The target is a transcriptional regulator from Micromonosporaceae, possibly a single domain of it: MAETLTALHGPTEGTVTLPRHLDWSGQAEYDLDRPARLASMYKVVLTEASTAEDLHTWLDADLLRRLWPTLWLPPQLRQRWEEAFPELAATRSNAA

The starting binder is a nanobody of 116 residues: QVQLQESGGGLVQAGGSLRLSCVASGRSISTLNNVWFRQAPGKERKFVAAITRRKITYAESVKGRFTISRDNAKNTVHLQMNSLKPEDTAVYYCHSVDPRRGEQYWGKGTQVTVSS

Predicted structure:
Amino acid sequence: MAETLTALHGPTEGTVTLPRHLDWSGQAEYDLDRPARLASMYKVVLTEASTAEDLHTWLDADLLRRLWPTLWLPPQLRQRWEEAFPELAATRSNAA
Amino acid sequence: QVQLQESGGGLVQAGGSLRLSCVASGRSISTLNNVWFRQAPGKERKFVAAITRRKITYAESVKGRFTISRDNAKNTVHLQMNSLKPEDTAVYYCHSVDPRRGEQYWGKGTQVTVSS
Repeated sequence: MAETLTALHGPTEGTVTLPRHLDWSGQAEYDLDRPARLASMYKVVLTEASTAEDLHTWLDADLLRRLWPTLWLPPQLRQRWEEAFPELAATRSNAA
Repeated sequence: QVQLQESGGGLVQAGGSLRLSCVASGRSISTLNNVWFRQAPGKERKFVAAITRRKITYAESVKGRFTISRDNAKNTVHLQMNSLKPEDTAVYYCHSVDPRRGEQYWGKGTQVTVSS
């Protein structure tokens, strides 16, 4: 889990290659200037990160806030993030 | 391979200033995301500041007191630390990430000690 959202200092544009421990597909290149590829990289990093540093290194806070409402994540993972960072829950404010 | 060497640490009284430097070799720092971390004895390593191509970010505890910058001509990242407090005492580590290659590098650290 990330320490704070302000600690997220990942790339925001251009072509990015994720390290193998985050993406085992054999092709881990993401063009962040393409919205679908940006969202795909975020899902991979969020689901595969093993340390807070993985999250800090590859995600950006502003992009995460923008993408959060539309990302498809495992419910337990989404819940943990929203408990740790209530501002992310606010981006999805469709009350049950 | 990228090698990172920190310098500029030392002993300073509270309220004082220090300037840390991290010299990179093997690759231009202009293509890297550059980060400072610190680790106090017996504590986990904590984020301090980062400089990327597009933005600079700071940990809340240092915002307004610390400034990260780059000197591309000398392939060096700096951390200007003002208004130092005893809680800033730690080993400061330089960290670099190459987003295109998916690679990360760490320096060996420099000790900063702030006395009251």

Residues are numbered sequentially along each chain, without an antibody numbering scheme. All structures and binding outcomes here are computational estimates, and none has been measured.

The site joins a stretch near the target's N terminus to a helical patch bearing Glu53, Thr57 and Trp58. Binder Val35, Phe47 and Ala50 gather around target His9. The binder's second complementarity-determining region, CDR2, makes salt bridges to target Glu13, Asp60 and Asp62, while its framework Arg45 pairs with target Glu53. CDR3 lies against target Pro11, Thr57 and Trp58 and hydrogen-bonds through its backbone to target Thr17.

## Design 1: positions 99 and 102

With p.Pro99Gly and p.Gly102Tyr on the binder, predicted binding is far down against the starting sequence, which remains the parent. Both original residues make backbone hydrogen bonds to target Thr17, and Pro99 also rests against target Pro11. The variant cannot be placed reliably. Added flexibility at 99 or added bulk at 102 may disturb the backbone pairing.

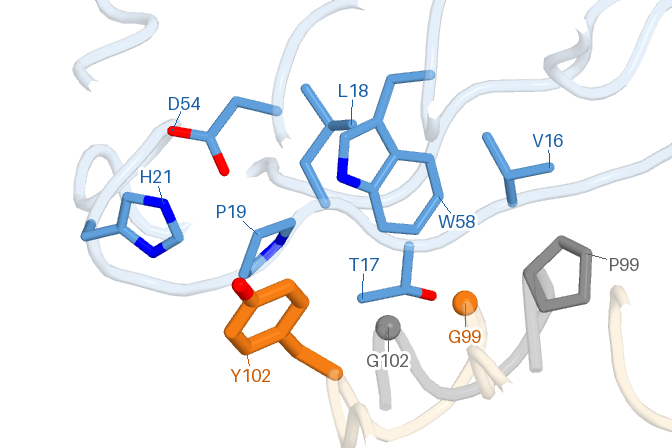
Replacements p.Pro99Gly and p.Gly102Tyr near target Val16, Thr17 and Trp58, with old side chains gray, new ones orange and target residues blue. Throughout, dashed lines are the polar contacts of just the one model drawn; a bond that most other predictions lack is treated as absent in the text.

## Design 2: positions 58 and 101

For p.Tyr58Glu with p.Arg101His, computed binding to the target is much lower. Binder Tyr58 only grazes target Thr6, as binder Arg101 does target Thr17, yet no dependable complex emerges after their replacement. Such marginal contacts do not explain the loss.

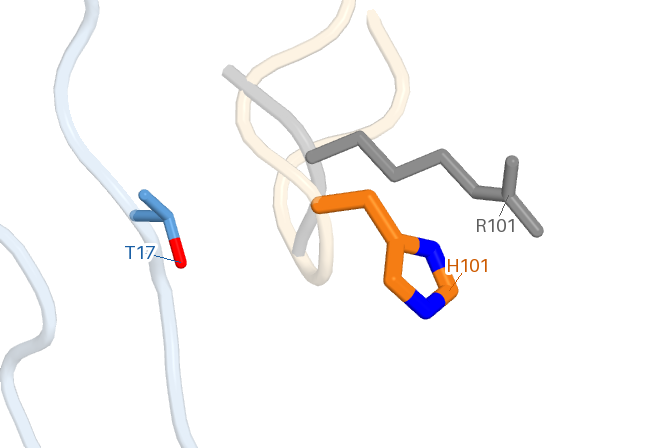
Replacement p.Arg101His beside target Thr17.

## Design 3: positions 54 and 99

The mutant carrying p.Arg54Glu and p.Pro99Val looks like an improvement in the prediction. Val99 keeps proline's contacts and also reaches target Val16 and Trp58, a nonpolar surface suited to its branched side chain. Glu54 trades a salt bridge with target Glu13 for hydrogen bonds to target Thr12, leaving two negative charges close together. Binder Arg53 and Lys55 lose their bridges to target Glu13 and Asp62, while framework Phe37 meets target Glu53 and the Phe47 backbone bonds to target Glu3. Either replacement could drive the gain, and both enter the parent sequence.

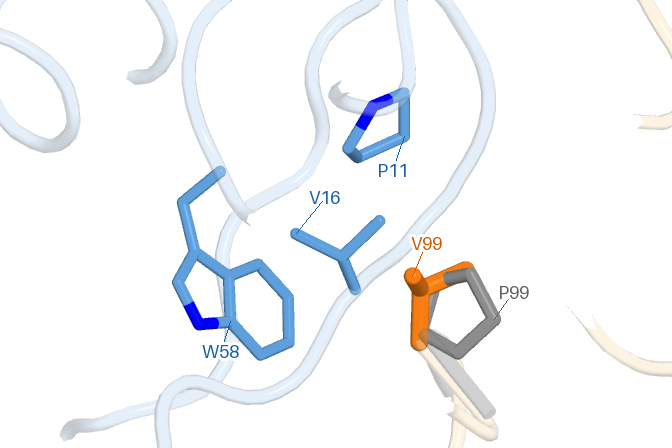
Replacement p.Pro99Val among target Pro11, Val16 and Trp58.

## Design 4: positions 97 and 104

With p.Val97Ile and p.Gln104Ser, modelled binding is about flat against the parent sequence, which is retained. Val97 contacts target Thr57 and Trp58, whereas Ile97 holds only Thr57. Ser104 gives up glutamine's faint contact with target Pro19 and His21. These losses, and those of hydrogen bonds to target Glu3 and Thr12, appear tolerable together.

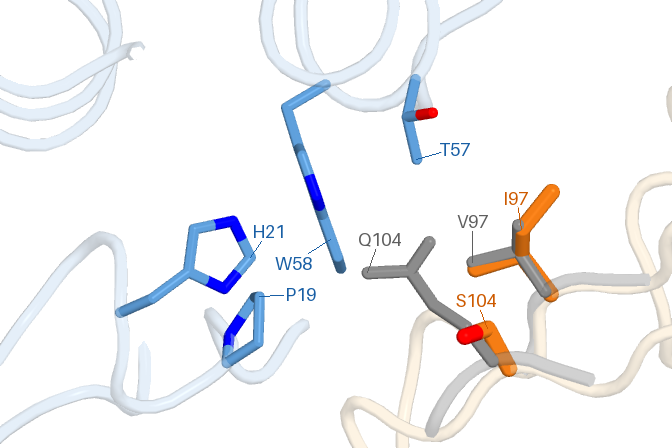
Replacements p.Val97Ile and p.Gln104Ser with target Pro19, His21, Thr57 and Trp58.

## Design 5: positions 35 and 57

For p.Val35Leu with p.Thr57Leu, expected binding is lower. Leu35 in CDR1 still meets target His9, and Leu57 in CDR2 now leans on that ring, which threonine only brushes. Binder Phe47 loses its bond to target Glu3. Extra bulk around the histidine may shift the neighboring framework.

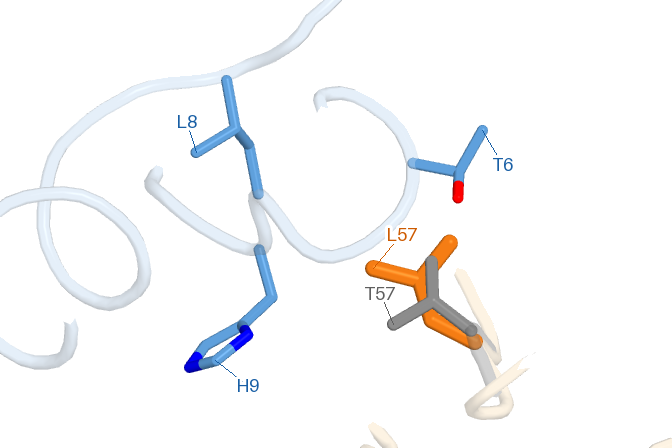
Replacement p.Thr57Leu near target Thr6, Leu8 and His9.

## Design 6: positions 55 and 102

The p.Lys55Trp and p.Gly102Thr mutant looks like a large step backward in the prediction, with no convincing binding geometry. Tryptophan cannot reproduce the salt bridge from Lys55 to target Asp60. Threonine adds a branched side chain where Gly102 skims target Thr17, Pro19 and Trp58. Either could be responsible.

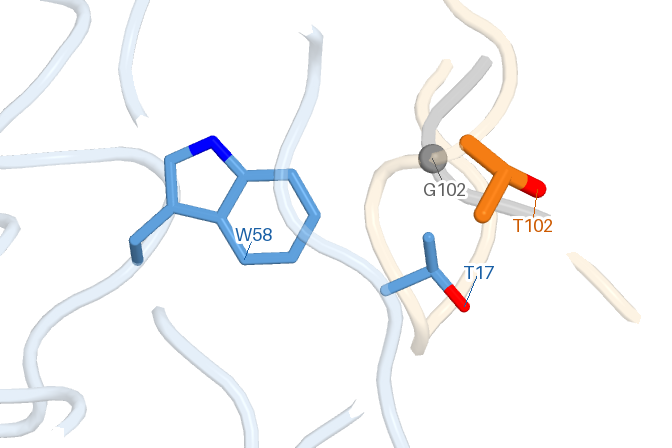
Replacement p.Gly102Thr, overlaid on the parent's pose, near target Thr17 and Trp58.

## Design 7: positions 35 and 57

With p.Val35Leu and p.Thr57His, computed binding is far down against the parent sequence. As in design 5, both new side chains contact target His9 and the bond to target Glu3 disappears, although binder Lys55 regains target Asp62. The two designs differ only at binder position 57, so alongside Leu35, histidine seems less suitable than leucine, perhaps because its rigid ring fits poorly.

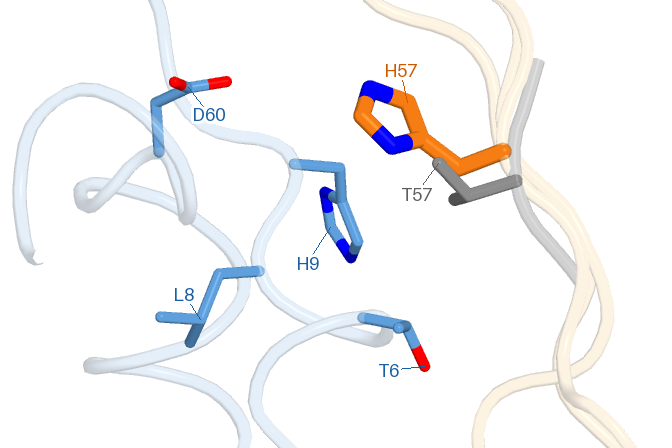
Replacement p.Thr57His near target Thr6, Leu8, His9 and Asp60.

## Design 8: positions 95 and 104

For p.His95Arg with p.Gln104Glu, predicted binding is higher. His95 scarcely reaches target Thr57, but the longer arginine hydrogen-bonds to it. Position 104, previously in light contact with target Pro19 and His21, now accepts a hydrogen bond from target Trp58. The new CDR3 bonds plausibly outweigh repulsion between Glu104 and target Asp54. Both replacements join the parent sequence.

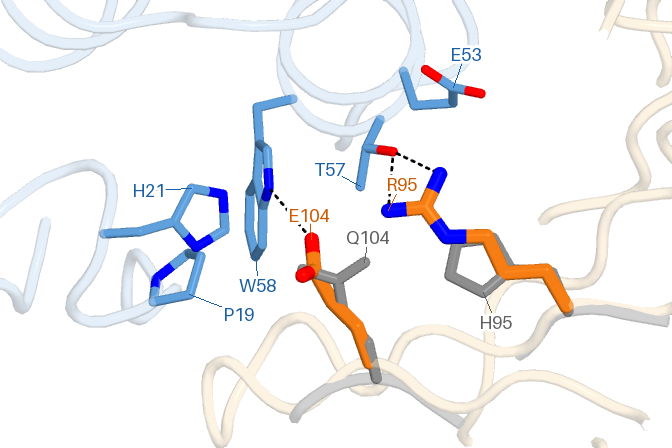
Replacements p.His95Arg and p.Gln104Glu with target Pro19, His21, Thr57 and Trp58.

## Design 9: positions 99 and 100

The p.Val99Arg and p.Arg100Asn mutant looks like a step backward in modelled binding. Asn100 preserves the backbone bond to target Thr17. Arg99 gains a hydrogen bond to the backbone of target Glu13 but loses contact with target Val16. Placing a charge against a nonpolar patch may cost more than that bond returns.

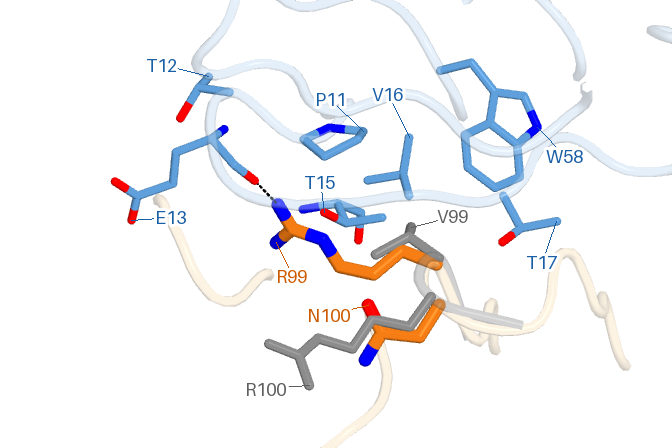
Replacements p.Val99Arg and p.Arg100Asn near target Pro11, Glu13, Val16, Thr17 and Trp58.

## Design 10: positions 57 and 102

With p.Thr57Leu and p.Gly102Gln, expected binding is sharply down, and the binder finds no reliable placement. In the parent sequence, Thr57 skirts target residues 6 to 9 and Gly102 pairs with the backbone of target Thr17. CDR3 may need glycine's small size or conformational freedom, though Leu57 could contribute to the loss.

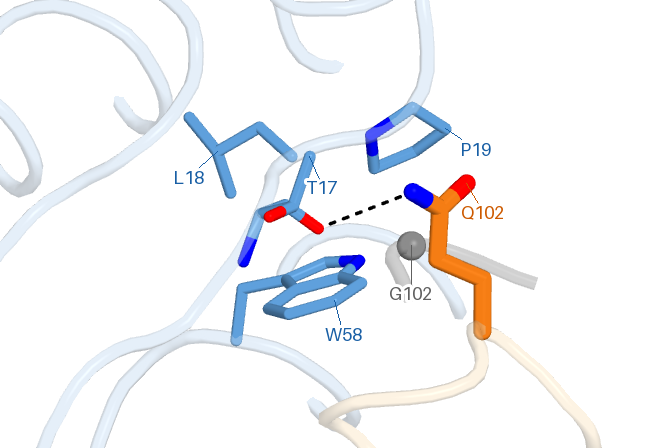
Replacement p.Gly102Gln beside target Thr17, Leu18, Pro19 and Trp58.

## Design 11: positions 54 and 99

For p.Glu54Tyr with p.Val99Leu, computed binding is much lower. Tyr54 lies against target Glu13, removing the charge repulsion but also the bond to the backbone of target Thr12. Leu99 keeps valine's partners, yet binder Val97 loses target Trp58. The missing bond or leucine's different shape could account for the decline.

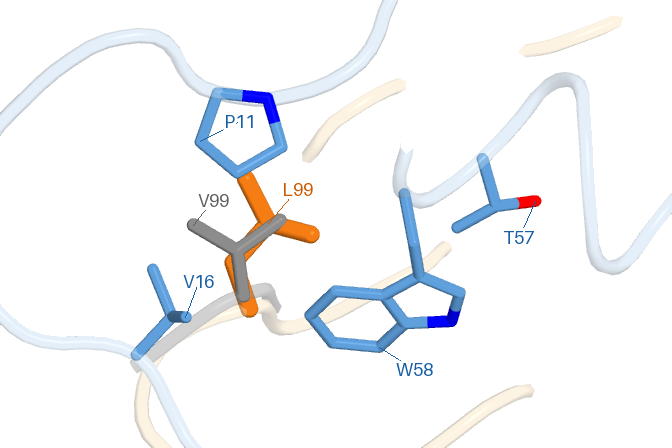
Replacement p.Val99Leu among target Pro11, Val16, Thr57 and Trp58.

## Design 12: positions 97 and 101

The p.Val97Leu and p.Arg101Asp mutant looks like a setback in the prediction. Leu97 retains target Trp58 but releases target Thr57, while Asp101, like arginine, hardly engages target Thr17. Binder Gly102 loses its backbone bond to that threonine, suggesting a CDR3 shift that new CDR2 contacts with target Pro11 and His9 do not offset.

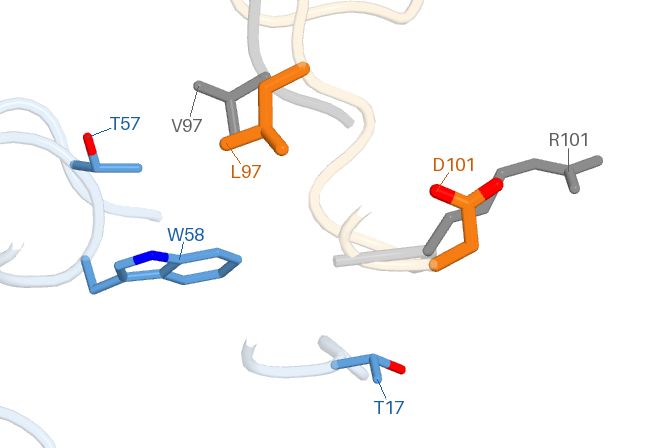
Replacements p.Val97Leu and p.Arg101Asp with target Thr17, Thr57 and Trp58.

## Design 13: positions 55 and 99

With p.Lys55Arg and p.Val99Ala, modelled binding is down against the parent sequence. Arg55 bridges to target Asp62 as well as Asp60, but drops lysine's bond to the backbone of target Leu8. Ala99 falls short of target Val16, and binder Glu54 loses its bond to the backbone of target Thr12. An extra salt bridge apparently cannot repay these losses.

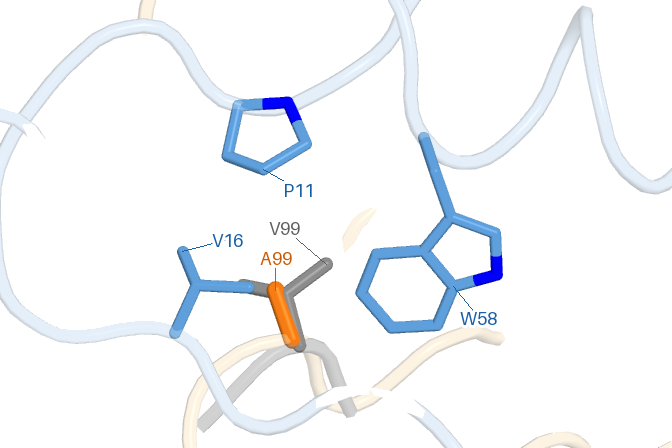
Replacement p.Val99Ala facing target Pro11, Val16 and Trp58.

## Design 14: positions 57 and 99

For p.Thr57Lys with p.Val99Ile, predicted binding is higher. Lys57, like threonine, stays at the fringe of target Thr6, Leu8 and His9. Ile99 keeps valine's branching at the beta carbon and adds one carbon, which may better fill the space among target Pro11, Val16 and Trp58. Binder Glu54 also gains contact with target Pro11, and binder Lys55 bonds to the backbone of target Gly10. The replacements' effects cannot be separated, and both pass into the parent sequence.

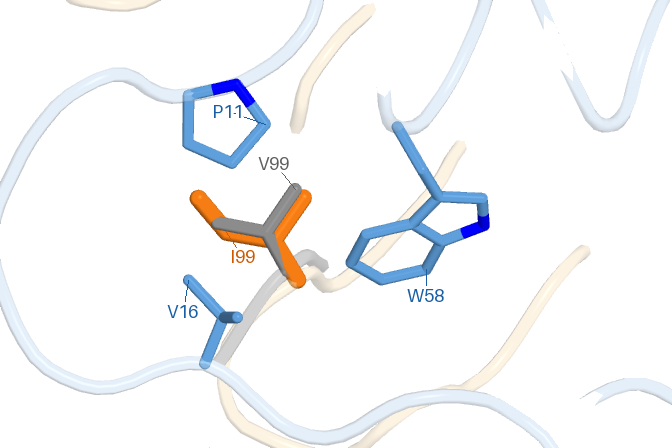
Replacement p.Val99Ile facing target Pro11, Val16 and Trp58.

## Design 15: positions 99 and 101

The p.Ile99Ala and p.Arg101Tyr mutant looks like a major step backward in computed binding. Position 101 remains marginal to target Thr17. Ala99 touches the same residues as isoleucine, but presumably buries much less nonpolar surface. Binder Glu54 also loses contacts with target Pro11 and Thr12, so the effect seems to extend beyond CDR3.

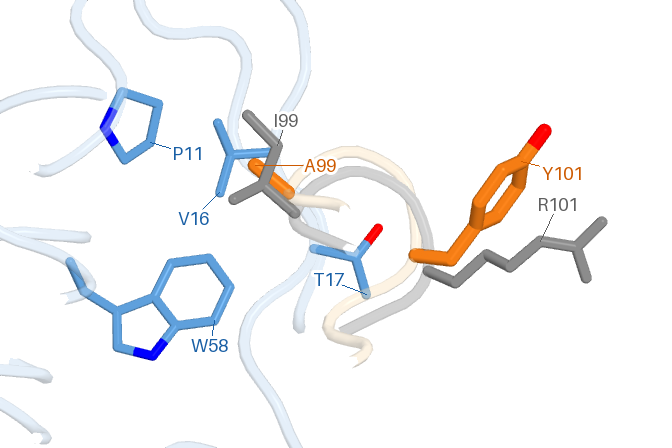
Replacements p.Ile99Ala and p.Arg101Tyr with target Pro11, Val16, Thr17 and Trp58.

## Design 16: positions 35 and 101

With p.Val35Gln and p.Arg101Ala, expected binding is down. Gln35 still contacts target His9, and position 101 still only brushes target Thr17. Elsewhere, binder Arg45, Phe47 and Val97 lose their respective interactions with target Glu53, Glu3 and Trp58. The longer, polar glutamine may alter how the binder sits, although Ala101 could share responsibility.

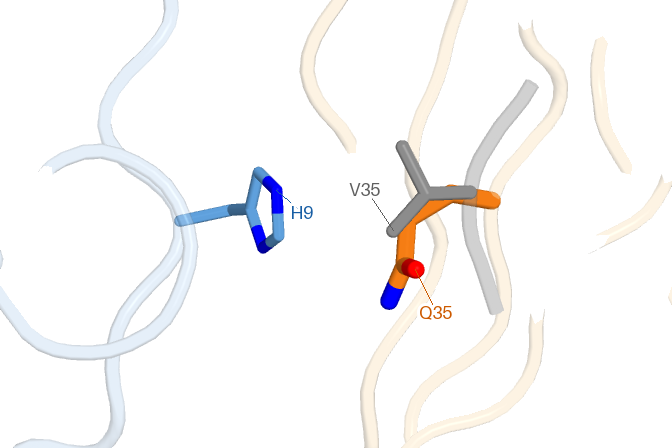
Replacement p.Val35Gln beside target His9.

## Design 17: positions 95 and 99

For p.Arg95Thr with p.Ile99Leu, modelled binding is much lower. The short Thr95 loses arginine's hydrogen bond to target Thr57. Leu99 retains isoleucine's partners, but binder Val97 and Glu104 lose their packing against target Trp58 and Pro19, respectively. Val97 suffers the same loss in design 11, hinting that leucine's more distant branch point disturbs its neighbors.

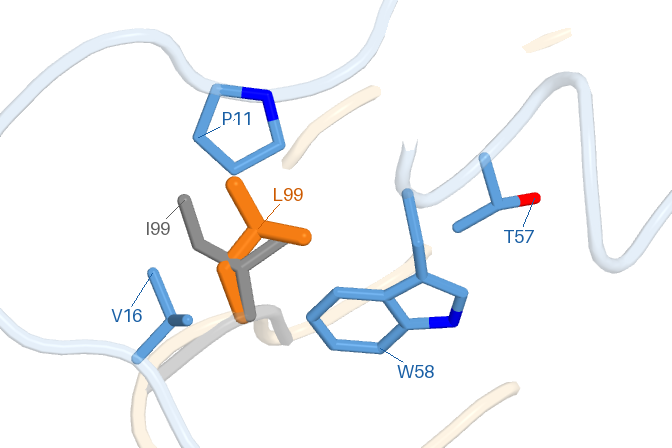
Replacement p.Ile99Leu among target Pro11, Val16, Thr57 and Trp58.

## Design 18: positions 52 and 99

The p.Thr52Gly and p.Ile99His mutant looks like a large setback in the prediction. Gly52 removes a CDR2 contact with target His9. His99 gains target Gly10 and a bond to the backbone of target Thr57 but leaves target Val16, and binder Glu54 loses contacts with target Pro11 and Thr12. New hydrogen bonds, including those from binder Asn33 to target His9, seem a poor exchange for the lost packing.

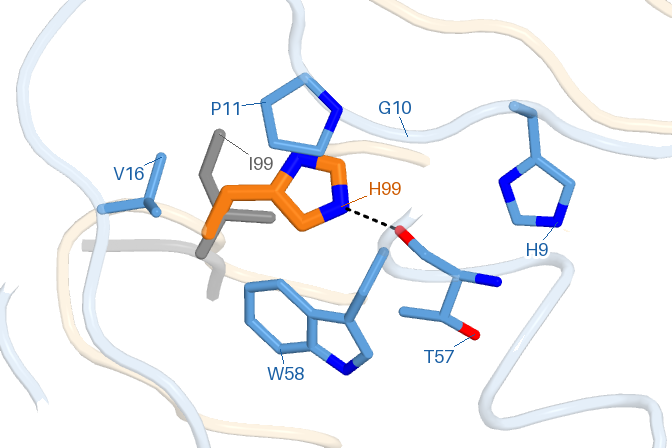
Replacement p.Ile99His near target Gly10, Pro11, Val16, Thr57 and Trp58.

## What the predictions favor

Design 14 is the best overall, combining p.Arg54Glu, p.Thr57Lys, p.His95Arg, p.Pro99Ile and p.Gln104Glu. Its interface is confidently modelled, and its predicted binding is far better than that of the starting binder.

Its sequence is: QVQLQESGGGLVQAGGSLRLSCVASGRSISTLNNVWFRQAPGKERKFVAAITREKIKYAESVKGRFTISRDNAKNTVHLQMNSLKPEDTAVYYCRSVDIRRGEEYWGKGTQVTVSS

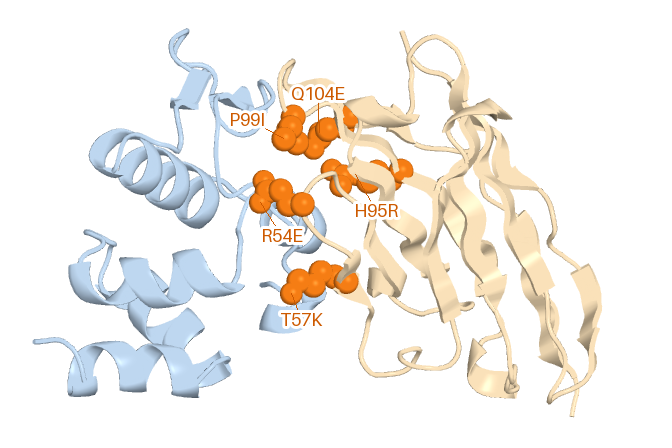
The whole final complex, with the target pale blue, the binder pale orange and side chains that differ from the start as orange spheres.

Because replacements come in pairs, preferences at single positions are inferences. In the binder's CDR3, the predictions favor a beta-branched nonpolar residue at 99, isoleucine or valine, against target Pro11, Val16 and Trp58. They favor Gly102 for backbone pairing with target Thr17, and valine at 97, where isoleucine is tolerated. A long hydrogen-bond donor, Arg95, reaches target Thr57 and is favored together with Glu104.

Outside CDR3, the favored binder surrounds target His9 with compact Val35, Ala50 and Thr52 and aromatic Phe47. Its Glu54 hydrogen-bonds to target Thr12, and its positive Arg45 and Lys55 pair with target Glu53 and Asp60.

The predictions argue against adding a side chain at binder position 102, enlarging 35, using leucine or histidine at 57, or placing leucine, a very small residue or a polar one at 99. Binder Arg101 is best retained despite its slight contact, since every design replacing it fares worse. Overall, they favor preserving close packing and backbone pairing over adding polar contacts at their expense.